The binder covers a patch of β-strands and neighbouring loops on a THAP4-like heme-binding beta-barrel domain-containing protein from Endopterygota. The patch mixes aromatic and other nonpolar side chains with histidines and positively charged residues. The binder is a 79-residue miniprotein that lays its first helix and the preceding loop across this surface.

Target sequence: MSKIHEALAPISWLEGRWSTTDGRGYYPNIPDFTYHEDLEFLCIGQPMYNFLSTSRHPEKQTPMHQERGFLRIKPGTNELSFVVSHNFGLTSLEEGLCETETHQVILETVNLSRISFAKPPFVKKIKRVFKLLSDDHLEATLYMETDTTPMSEHLKAVYKKIQ

Starting binder: QKLQFDGPFFMVYVFMMDWQLKQLKEFLENDGSGDSGLSSDEKLEKLLEKFKEDFFKVFGDSEEDYEEFMKELLERAKQ

All structures and outcomes here are computed predictions, and none has been measured in the laboratory. Each trial makes one mutation in the parent, the best design so far, and is ranked against it.

## Trial 1

What happens with D to M at position 6, in the loop before the binder's first helix?

Result: The mutant ranks lower. D6 forms a salt bridge with target R114, lies against target F122 and hydrogen-bonds to the backbone of target V123. Methionine finds no lasting partner, and binder Q4 loses its backbone hydrogen bond to target K119. The aspartate probably anchors this loop.

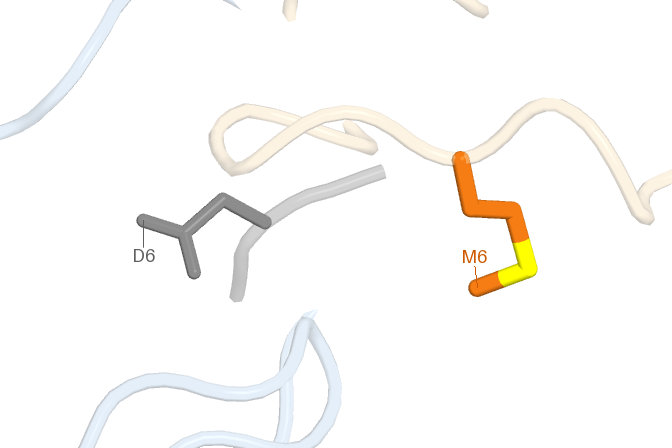
D to M at position 6, with the old binder overlaid on the new pose, the old side chain gray and the new one orange; target residues, blue in close-ups, are too distant to appear. Only one of the repeated predictions is pictured each time, with dashes for its possible hydrogen bonds; the text counts only contacts that most of the models share.

## Trial 2

How does F to L at position 15, in the first helix, fare?

Result: It ranks far lower. The phenyl ring touches target F33, H57, P58 and M64, while leucine reaches only F33 and M64. Binder F10, M11 and M16 also lose contacts, suggesting that the shorter, branched side chain changes how the helix sits.

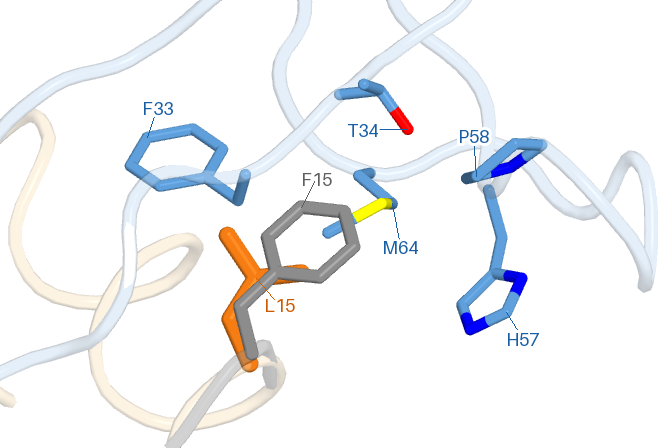
F to L at position 15, with target F33, H57, P58 and M64.

## Trial 3

What is the effect of D to Y at position 18, further along that helix?

Result: The design drops to a lower rank. D18 hydrogen-bonds to target H57, whereas tyrosine rests against target H57 and K60 without that bond. The added surface apparently cannot replace the carboxylate.

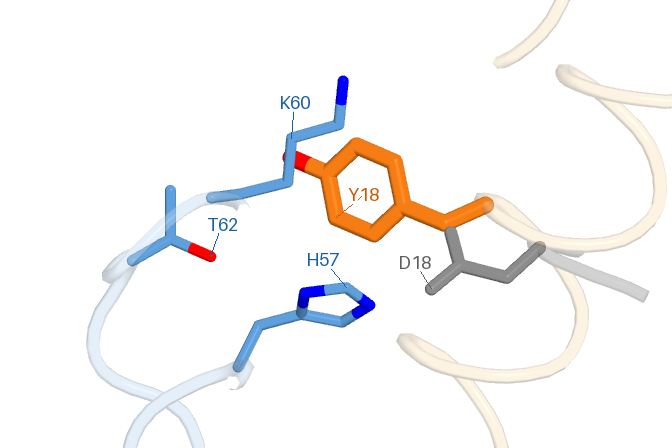
D to Y at position 18, with target H57, K60 and T62.

## Trial 4

Where does R to Q at position 76, in the binder's third helix, rank?

Result: It is about level with the parent. R76 puts a positive charge near target K60, which is also positive. Neutral glutamine only grazes K60, and binder G7 gains a backbone hydrogen bond to target H65. Any repulsion from the arginine seems to cost little.

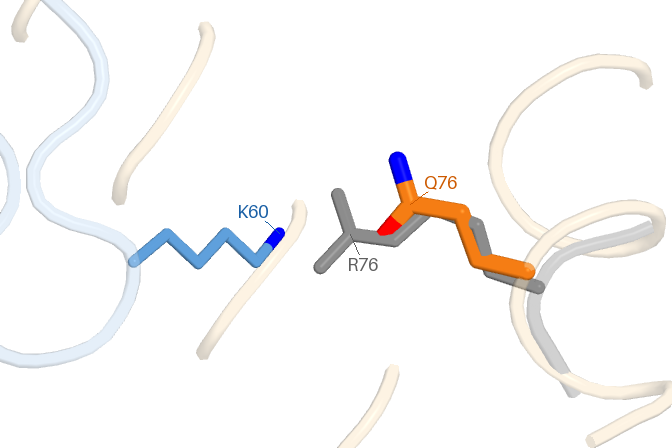
R to Q at position 76, with target K60.

## Trial 5

And R to M at position 76?

Result: The rank is essentially unchanged. Methionine also removes the like-charge pairing and makes only faint contact with target K60. This position appears peripheral.

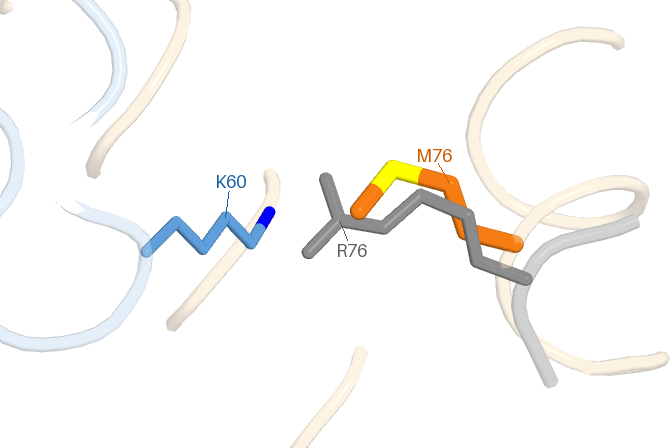
R to M at position 76, with target K60.

## Trial 6

What follows from G to S at position 7, just before the first helix?

Result: The two designs rank about the same. Glycine only brushes target H65, H86 and F88. Serine hydrogen-bonds to target H65 and N87 and fits against H86 and F88. Burying a hydroxyl means giving up bonds to water, which may offset these gains.

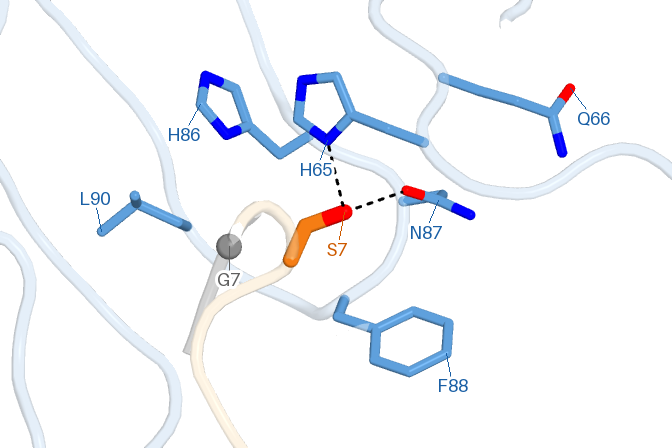
G to S at position 7, with target H65, H86, N87 and F88.

## Trial 7

Does Q to L at position 4, in the binder's opening loop, change the ranking?

Result: There is no clear change. Like glutamine, leucine lies against target F117 and keeps the backbone-to-backbone hydrogen bond with target K119. It also nestles against K119, to no evident benefit.

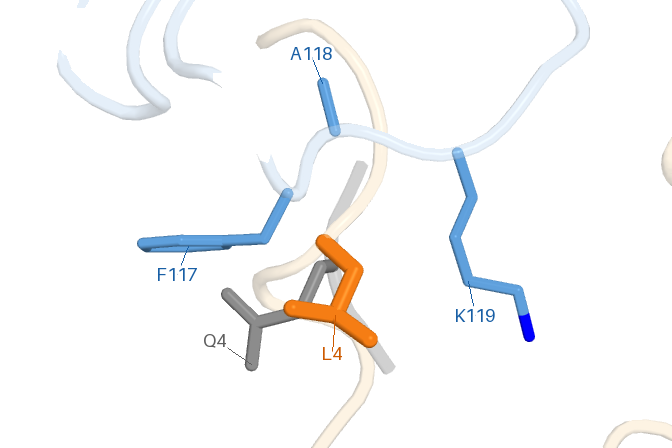
Q to L at position 4, with target F117, A118 and K119.

## Trial 8

How does D to I at position 6 compare with the parent?

Result: It ranks lower. Isoleucine touches target F88 but gives up the aspartate's links to target R114, F122 and V123. Binder Q4 also loses its hold on target F117 and K119. As with methionine, a nonpolar side chain seems unable to keep the loop in place.

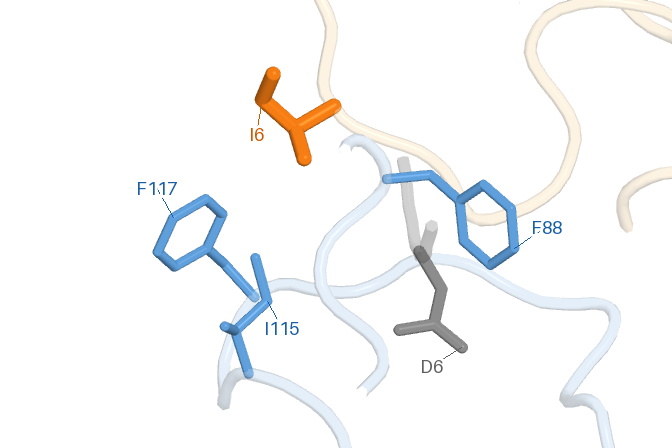
D to I at position 6, with the old binder overlaid on the new pose and target F88, I115 and F117.

## Trial 9

What does Q to Y at position 4 do?

Result: The mutant ranks alongside the parent. Tyrosine preserves the contact with target F117 and the backbone bond to target K119. That bond needs no particular side chain, which may explain why glutamine, leucine and tyrosine all serve.

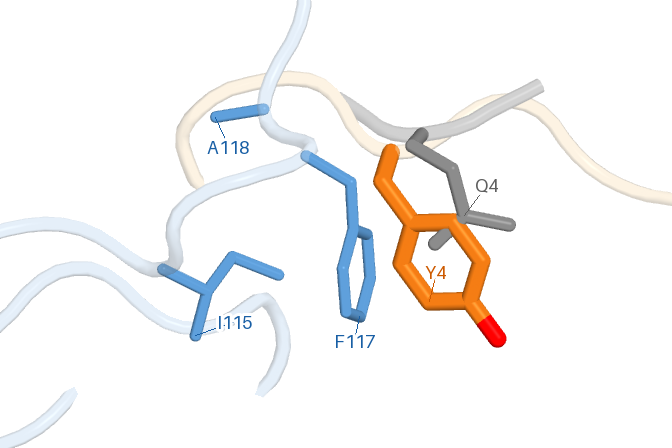
Q to Y at position 4, with target I115, F117 and A118.

## Trial 10

What comes of F to L at position 5, in the same loop?

Result: The ranking hardly moves. Phenylalanine only skims target F88, and leucine has similarly light contact with target F88, K119 and P120. The ring appears to contribute little to the interface.

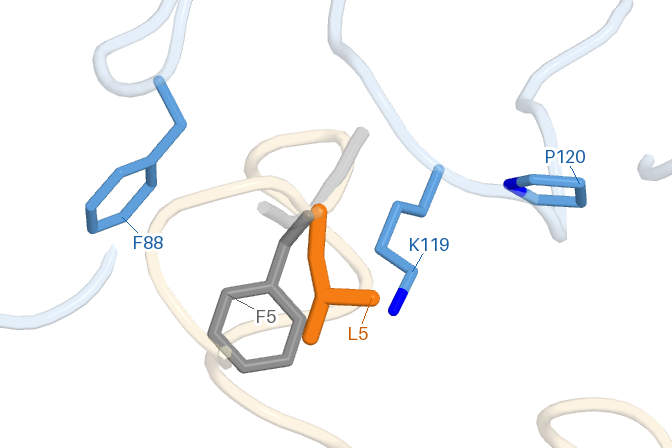
F to L at position 5, with target F88, K119 and P120.

## Trial 11

How does the design respond to D to L at position 18?

Result: It ranks below the parent. Leucine still touches target H57, but its hydrocarbon side chain cannot make the aspartate's hydrogen bond. Both that bond and the negative charge are gone, so either loss could be responsible.

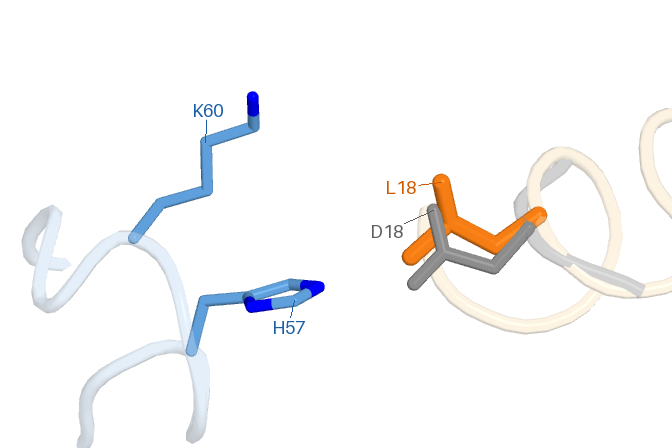
D to L at position 18, with target H57 and K60.

## Trial 12

What about D to N at position 18?

Result: This mutant also ranks lower. Asparagine keeps a hydrogen bond to target H57, although binder V14 and F15 lose contact with target M64 and P58, respectively. Every replacement tried here removes the negative charge, so that charge probably matters, perhaps because target H57 and K60 are close by.

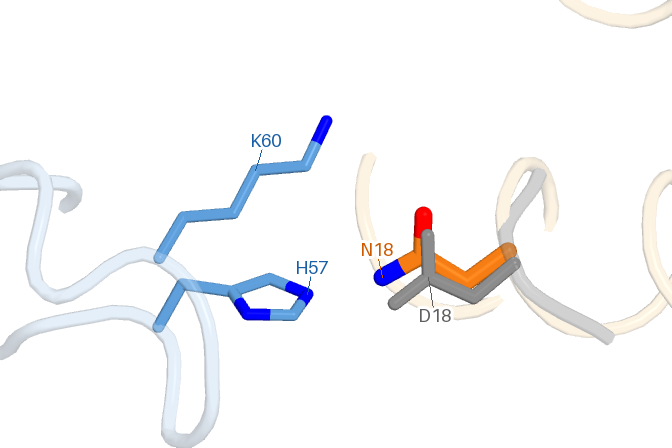
D to N at position 18, with target H57 and K60.

## Trial 13

Where does V land when the mutation is F to V at position 5?

Result: The design ranks much like the parent. Valine just reaches target F88 and K119, a contact as marginal as phenylalanine's with F88. The starting design is still the parent.

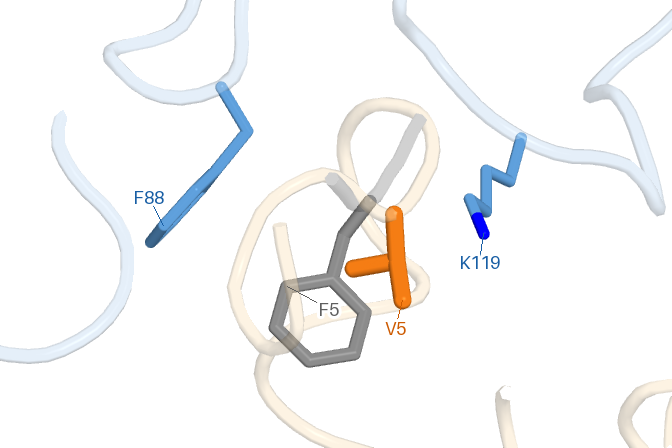
F to V at position 5, with target F88 and K119.

## Trial 14

What happens with F to M at position 9, early in the first helix?

Result: The mutant ranks higher and becomes the parent. F9 touches target Y27, P121, V123 and T146, while methionine keeps only Y27 and P121. Binder M11 gains target L155 and loses target F33. These contacts do not explain the improvement, though a flexible side chain may fit more easily than a rigid ring.

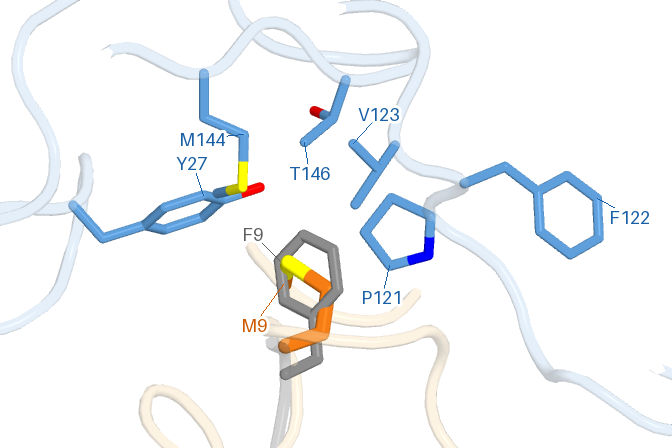
F to M at position 9, with target Y27, P121, V123 and T146.

## Trial 15

With M9 in place, how does F to Q at position 10 fare?

Result: It ranks higher, and Q10 is carried forward with M9. Phenylalanine lies against target M64 and F88, and glutamine retains only F88. Binder P8 and M11 also shed contacts, so the gain has no obvious source in the contacts. A polar side chain may suit this spot if it is partly exposed to water.

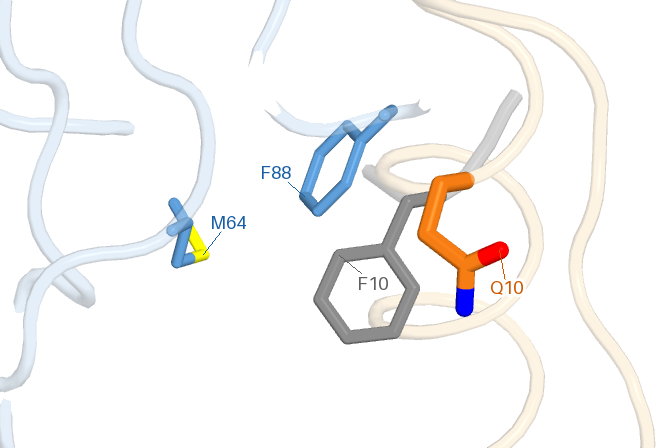
F to Q at position 10, with target M64 and F88.

## Trial 16

In this parent, what is the effect of F to M at position 15?

Result: The rank stays about the same, and F15 is kept. Methionine holds target F33 and M64 but loses P58, while binder M11 trades target H65 for F33. Leucine also lost P58, so that loss alone is unlikely to explain its large drop. Methionine's longer, unbranched chain may fit better, though the two were tried in different parents.

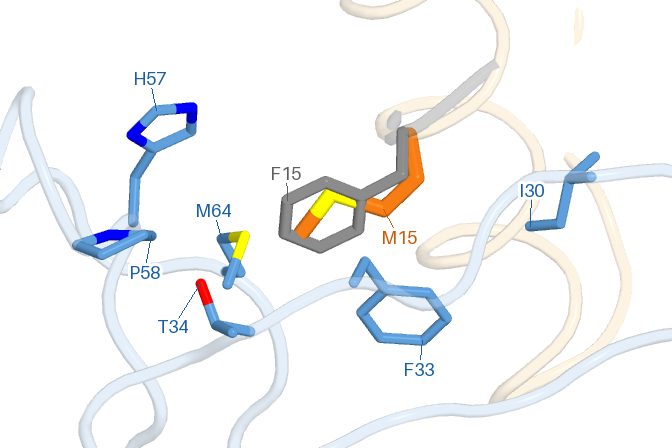
F to M at position 15, with target F33, H57, P58 and M64.

## What the target wants

The best design carries F to M at position 9 and F to Q at position 10. It ranks higher than the start, and its interface is predicted with confidence.

Final binder: QKLQFDGPMQMVYVFMMDWQLKQLKEFLENDGSGDSGLSSDEKLEKLLEKFKEDFFKVFGDSEEDYEEFMKELLERAKQ

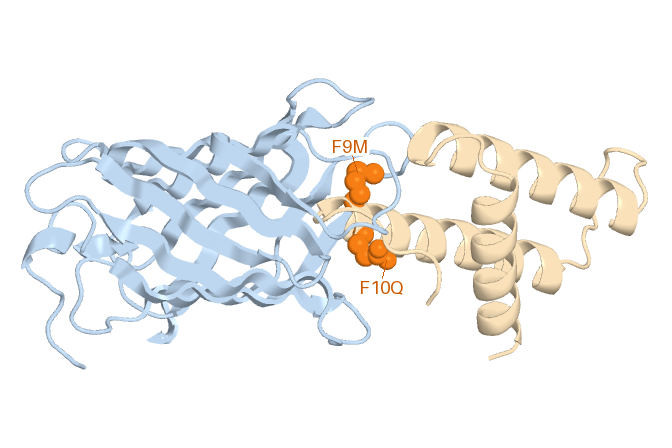
The final complex, with the target pale blue, the binder pale orange and the mutated side chains, M9 and Q10, as orange spheres.

The predictions favor aspartate at binder position 6, paired with target R114, and at position 18, bonded to target H57. Position 15 needs a sizeable nonpolar side chain against target F33 and M64, either phenylalanine or methionine among those tried. Methionine is preferred to phenylalanine at position 9, beside target Y27 and P121, and glutamine to phenylalanine at position 10, beside target F88.

Binder P8, M11, V12, M16 and W19 supply further nonpolar contact, K57 and V58 meet target N29, and D65 pairs with target K119, but none of these was varied. Positions 4, 5, 7 and 76 tolerate the mutations tried.

The predictions argue against nonpolar replacements at position 6, removing the charge at position 18 and leucine at position 15. Extra contacts alone are a poor guide on this surface, since both retained mutations leave the side chain touching less of the target.